User: The target is head-tail joining protein.

Target sequence: MSLQARLDEAEHAYHQIQTGTMAVSIQKGDRRVEYNRANVHELRAYIDDLKMQLGITNVRRRRPAGVGF

Starting minibinder: SSEYLRREFEEIKRYLKSQGLSDEKLYEIEEIFEEFSDEFKLVILEVLKKMREKGRSAEIFYNFVVLQAEDAEIMSDEEFLEHLKSLEKYVESQ

Computed backbone of the complex, before any changes:
Amino acid sequence: MSLQARLDEAEHAYHQIQTGTMAVSIQKGDRRVEYNRANVHELRAYIDDLKMQLGITNVRRRRPAGVGF
Amino acid sequence: SSEYLRREFEEIKRYLKSQGLSDEKLYEIEEIFEEFSDEFKLVILEVLKKMREKGRSAEIFYNFVVLQAEDAEIMSDEEFLEHLKSLEKYVESQ
């Protein structure tokens, strides 16, 4: 499953929790992980990590480590 | 305007009270809503109106508002606005 496909699945789940679904599950590797209101911040963190891996910039992006070698 | 935003939110609160949301929860979401900028209030109201149109339960409205307060703490203003607009589109598509 591509990084973009994982991001799309995760963002869809986030929308579902935000607007009505009590719990959703997404595939992480060989496991399904259930998210709900109590742990939705973990899903947000996963989304942020996927965006960083895809090179999508936000204000929380750390400085590139290799600049100036 | 500021008066438009207050009037529209009062209509949402009236609806939620009719659907059984407690006065304590109504007060909490009002306090949260009032802290947003007018720009954010506008988009939040649009999502709430669409949720009412789609018949979401009152507890879902409460949960939605509380979650936006949490997301606003961890997102930039640009990211939060994009997030709210994405939610508006998502609810409309449902």

Advisor: All structures and outcomes here are computed predictions, untested by experiment.

User: I need a binder at least as good as the parent, meaning the best design so far. Does L to E at position 42 clear that bar?

Advisor: Yes, it is predicted to match it. This puts a charge in the binder's helix 3, but neither version docks reliably, so contacts offer no explanation. The parent stays.

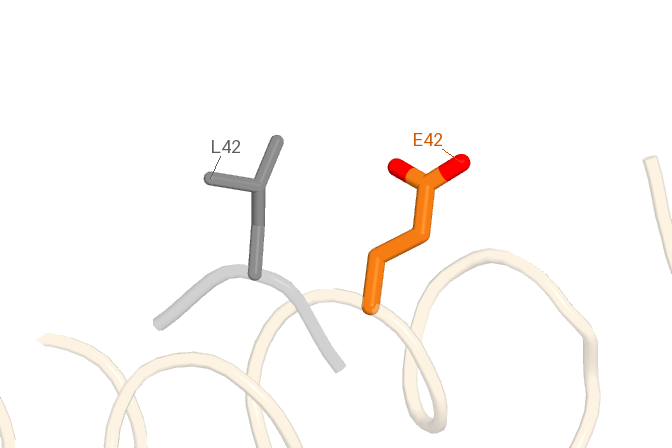
L to E at position 42, with the old side chain gray and the new orange; target residues, blue in close-ups, are too distant to appear. Only one of the repeated predictions is pictured each time, with dashes for its possible hydrogen bonds; the text counts only contacts that most of the models share.

User: Does Y to R at position 90 give the target a stronger partner?

Advisor: No, a weaker one is predicted. A long, positive side chain replaces a ring in helix 5, with no dependable pose to show why that hurts.

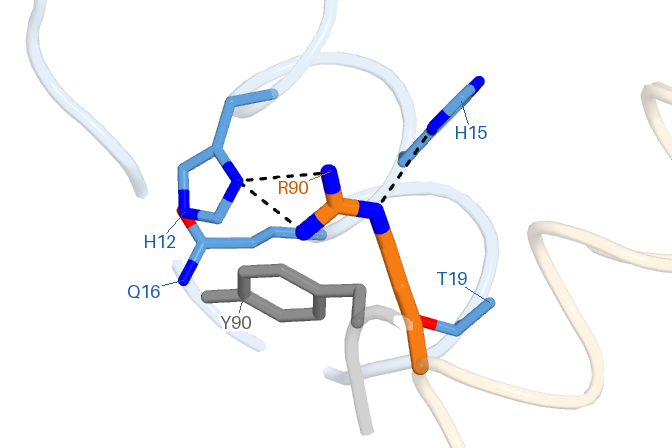
Y to R at position 90, with target H12, H15, Q16 and T19.

User: In what direction, if any, do K to E at position 85 and Y to F at position 90 move binding?

Advisor: Predicted binding stays put. Reversing a charge and removing a hydroxyl in helix 5 leaves the binder's placement uncertain, and neither change is kept.

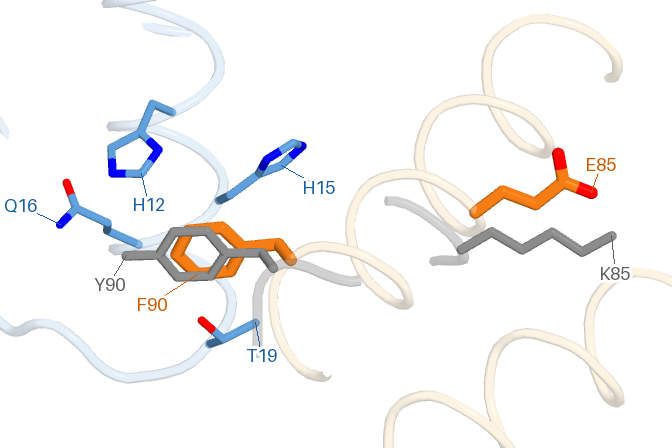
K to E at position 85 and Y to F at position 90, with target H12, H15, Q16 and T19.

User: Consider L to P at position 87. Does it raise, lower or preserve binding?

Advisor: It lowers predicted binding. There are no trustworthy contacts to compare, but proline cannot donate a backbone hydrogen bond and may disrupt helix 5.

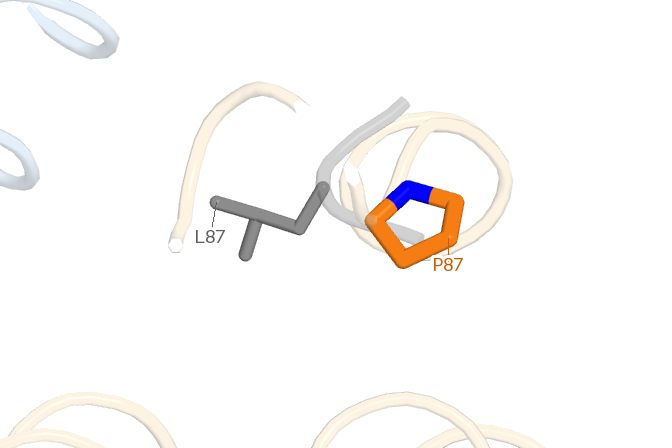
L to P at position 87, with the old binder laid onto the new pose and no target residue near enough to draw.

User: What happens to affinity with F to Q at position 64 and Y to N at position 90?

Advisor: Predicted affinity falls. Rings in helices 4 and 5 become polar amides. Docking remains unresolved, and neither change can be blamed alone.

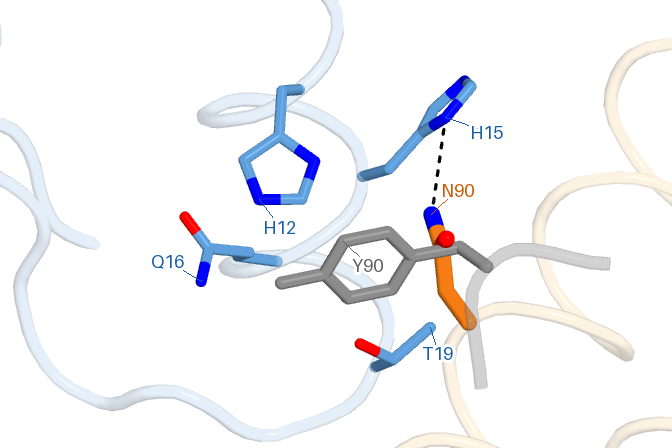
Y to N at position 90, with target H12, H15, Q16 and T19.

User: Is the mutant with L to V at position 67 at least as good as the parent?

Advisor: No, it is predicted to fall short. Valine is shorter than leucine and less suited to helices, which may matter in helix 4, though neither pose is reliable.

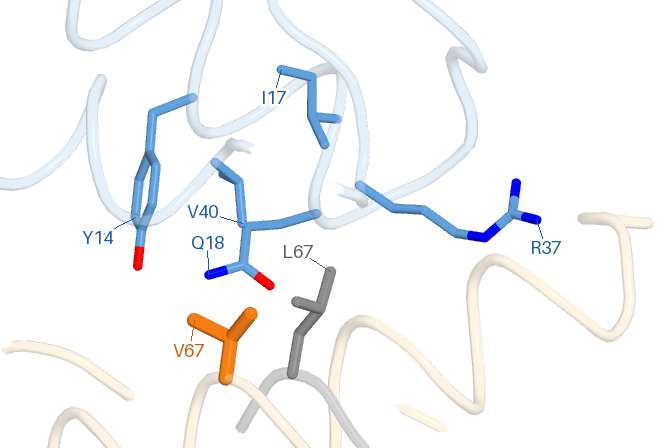
L to V at position 67, with target Y14, I17, Q18, R37 and V40.

User: Does L to H at position 67 make a stronger partner?

Advisor: No, an equivalent one is predicted. Unlike the parent, this mutant has a well-defined pose, with H67 against target Q18 and R37. That brings no clear advantage, so the starting design remains the parent.

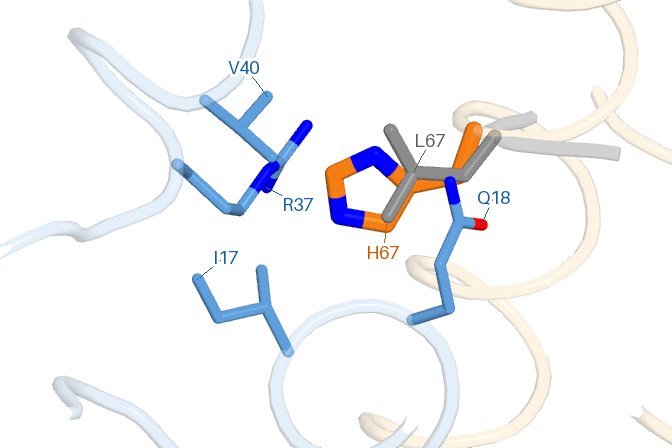
L to H at position 67, with target I17, Q18, R37 and V40.

User: Which way, if any, does Y to T at position 90 move binding?

Advisor: Upward, in the prediction. The parent has no settled placement, whereas the mutant docks with T90 against target H15 and Q16. A compact side chain may fit there better than tyrosine, phenylalanine or arginine; asparagine is also small, but its effect is mixed with a second change. This mutant becomes the parent.

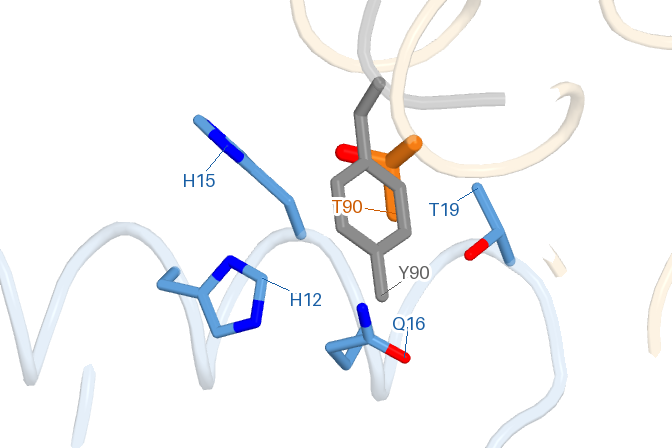
Y to T at position 90, with target H12, H15, Q16 and T19.

User: Consider E to P at position 73 with D to N at position 77. Do they raise, lower or preserve binding?

Advisor: They lower predicted binding sharply. In the parent, E73 only grazes target R62 and D77 has no lasting target contact, yet the mutant loses its defined pose. Proline distorting helix 4 is a plausible cause, though the changes are not separated.

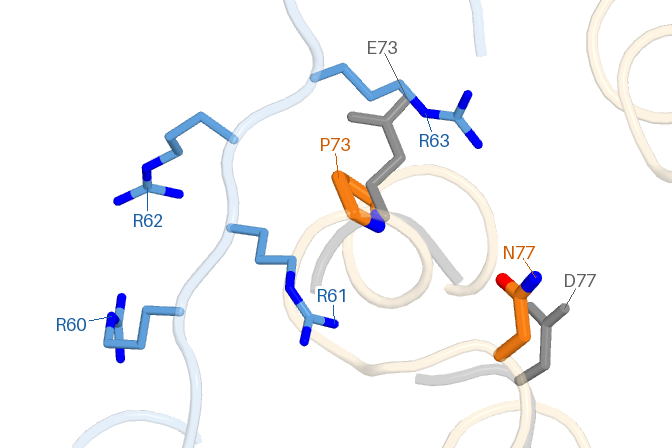
E to P at position 73 and D to N at position 77, with target R60, R61, R62 and R63.

User: What happens to affinity with L to Q at position 67?

Advisor: Predicted affinity holds steady. Glutamine rests against target Q18 as leucine does. Binder H83 gains a hydrogen bond to target H15, perhaps offsetting those lost from binder E70 to target H41 and binder Q94 to target Q16. The parent stays.

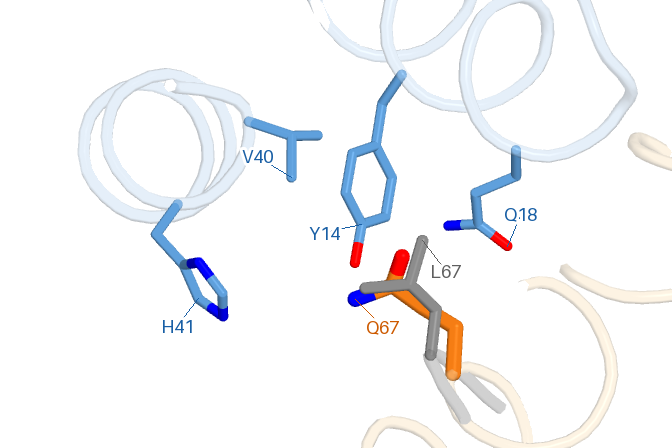
L to Q at position 67, with target Y14, Q18, V40 and H41.

User: Does I to V at position 60 at least equal the parent?

Advisor: Yes, it matches it in the prediction. The shorter side chain still meets target G20 but no longer reaches target R37, suggesting that contact is dispensable. The parent keeps I60.

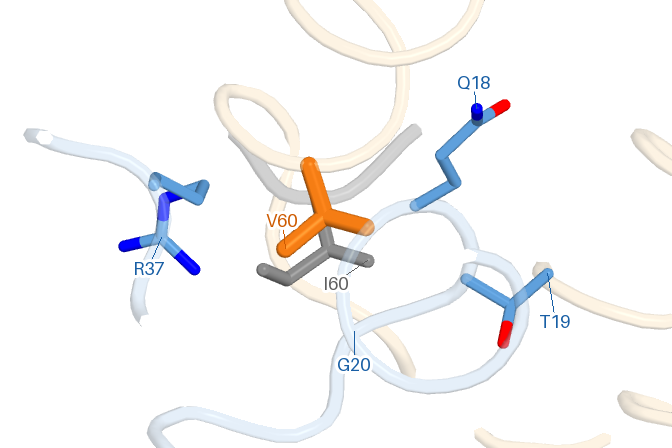
I to V at position 60, with target Q18, T19, G20 and R37.

User: Does L to F at position 67 give the target a stronger partner?

Advisor: Yes, a far stronger one is predicted. The ring keeps leucine's contact with target Q18 and also reaches target V40. Binder H83 gains a hydrogen bond to target Q18, while binder I60, E70 and L87 lose their respective contacts with target R37, H41 and Q18. A large nonpolar ring probably covers the hydrophobic V40 better than valine, leucine, histidine or glutamine can. This mutant becomes the parent.

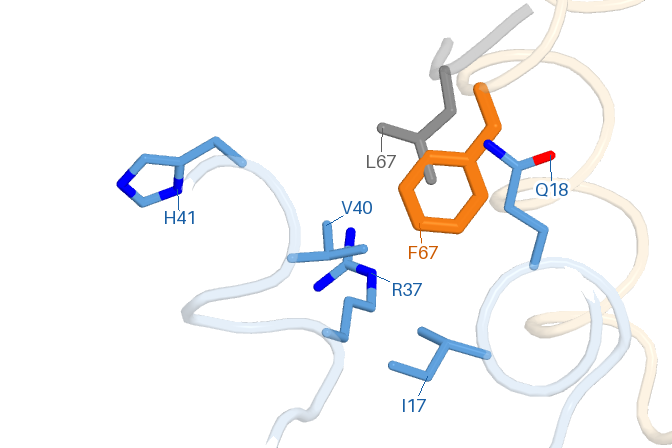
L to F at position 67, with target I17, Q18, R37, V40 and H41.

User: In what direction, if any, do R to K at position 56 and A to W at position 72 move binding?

Advisor: Predicted binding moves upward. Like arginine, K56 hydrogen bonds from a binder loop to the backbone of target T19, and it now also nestles against that residue. Position 72, in helix 4, has no persistent target contact before or after, but its neighbour E73 gains a salt bridge with target R63. Binder L87 loses contact with target T19. Neither change can be credited alone, and both enter the parent.

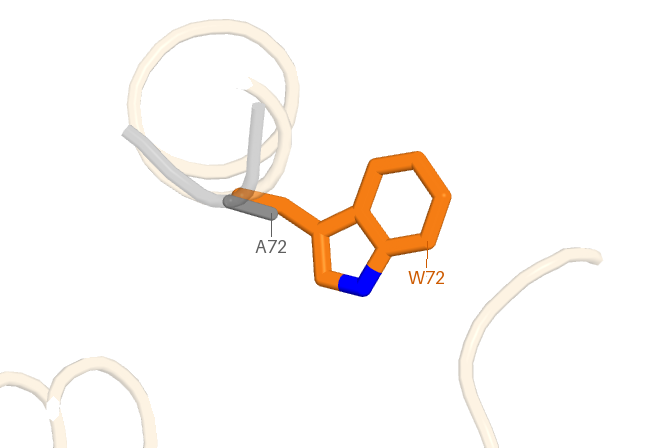
A to W at position 72, with no target residue near enough to draw.

User: Consider E to F at position 70. Does it raise, lower or preserve binding?

Advisor: It preserves predicted binding. E70 has no stable target contact in this parent, and the new ring only brushes target F69. The salt bridge from binder E73 to target R63 disappears without evident cost. The change is not kept.

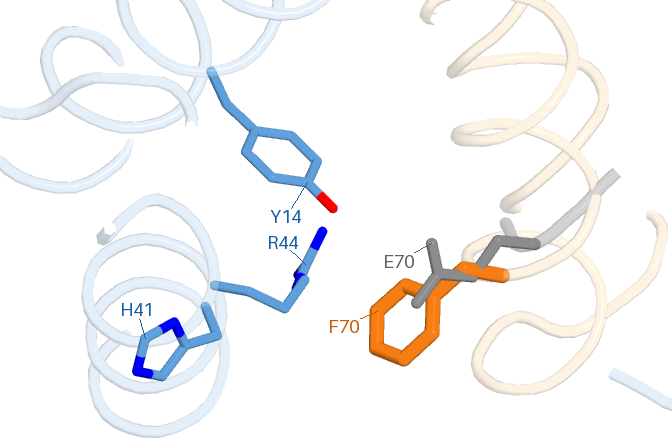
E to F at position 70, with target Y14, H41 and R44.

User: What happens to affinity with E to P at position 70?

Advisor: Predicted affinity falls steeply, and the binder no longer docks reliably. Since phenylalanine is tolerated here, the likely cause is proline disturbing helix 4 rather than the loss of glutamate.

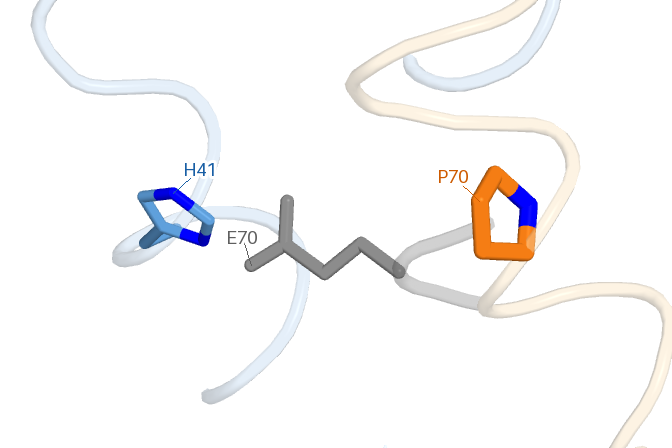
E to P at position 70, with the mutant laid onto the parent's pose and target H41 drawn.

User: Does I to E at position 74 with L to H at position 87 at least match the parent?

Advisor: No, it is predicted to fall short. Position 74 trades packing against target R44 for a backbone hydrogen bond to target R60 and contact with target R62. H87 keeps leucine's contact with target H15, extends to target Q18 and T19, and hydrogen bonds to H15 and Q18. However, binder K56 loses its packing with target T19, binder N63 its hydrogen bond to target R37, and binder E73 its salt bridge. Those losses and the cost of burying polar groups may outweigh the gains, but each change's share is unknown.

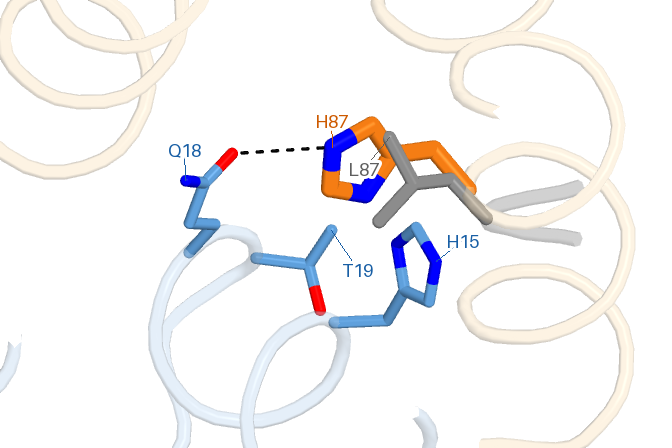
L to H at position 87, with target H15, Q18 and T19.

User: Does N to D at position 63 make a stronger partner?

Advisor: No, an equivalent one is predicted. This helix 4 residue still lies against target R37, and their hydrogen bond becomes a salt bridge. Target R63 switches its salt bridge from binder E73 to E35 and meets binder W72. Binder E35 also gains a backbone hydrogen bond with target F69, while binder K56 loses packing with target T19. These shifts may cancel out, and the parent stays.

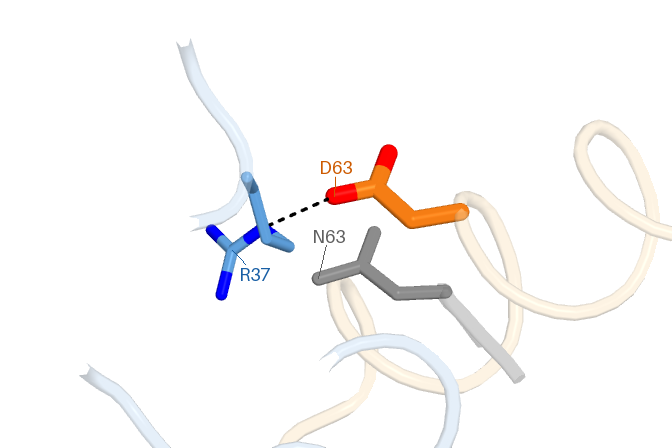
N to D at position 63, with target R37.

User: Which way, if any, does D to F at position 71 move binding?

Advisor: Far downward, in the prediction. From helix 4, D71 hydrogen bonds to target Y14 and Q18. Phenylalanine lies against both, plus target V40 and H41, but cannot make those bonds. Binder K56 and I74 also lose packing with target T19 and R44, respectively. Extra nonpolar contact appears to be a poor substitute for aspartate's hydrogen bonds.

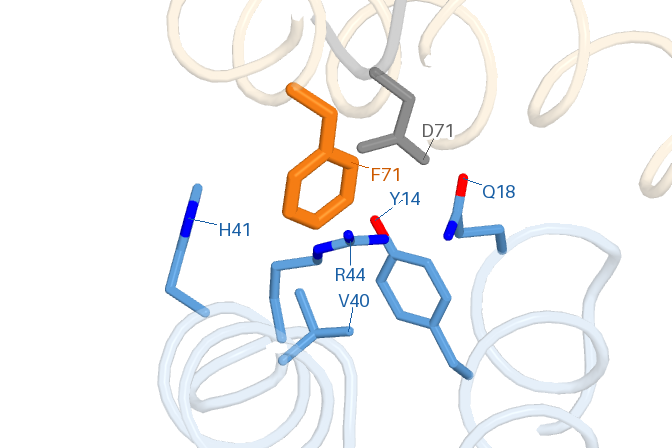
D to F at position 71, with target Y14, Q18, V40, H41 and R44.

User: Which design is best overall?

Advisor: The one combining R to K at position 56, L to F at position 67, A to W at position 72 and Y to T at position 90. It has a confidently modelled interface and is predicted to bind far better than the starting design.

Final sequence: SSEYLRREFEEIKRYLKSQGLSDEKLYEIEEIFEEFSDEFKLVILEVLKKMREKGKSAEIFYNFVVFQAEDWEIMSDEEFLEHLKSLEKTVESQ

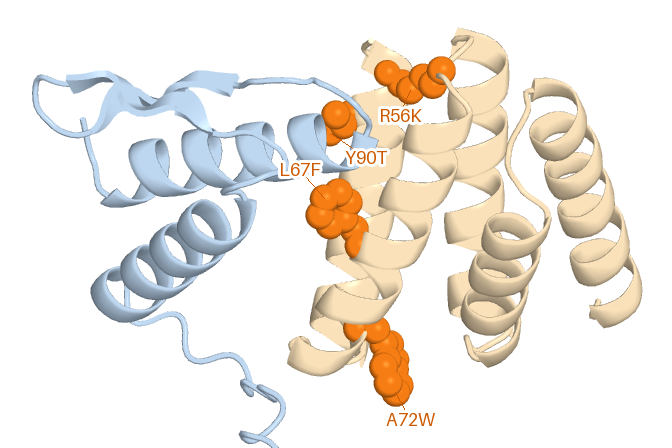
The final complex, with the target pale blue, the binder pale orange and side chains that differ from the start as orange spheres.

User: What does this target want from a binder?

Advisor: The predictions favor binder helices 4 and 5 set against the target's stretch from Y14 to G20. Helix 4 does best with a nonpolar ring at 67, against target Q18 and V40, and a hydrogen-bonding aspartate at 71, for target Y14 and Q18. Helix 5 does best with a compact threonine at 90, beside target H15 and Q16.

Around these, binder Q68 and H83 hydrogen bond to target Q18, while binder K56, F64, V91 and Q94 surround target T19. Asparagine or aspartate at 63 suits target R37. Binder K56 and W72 are supported only as a pair, and the case for keeping positions 74 and 87 nonpolar also rests on a paired change.

The predictions argue against proline in helices 4 and 5, valine at 67, arginine at 90 and phenylalanine at 71.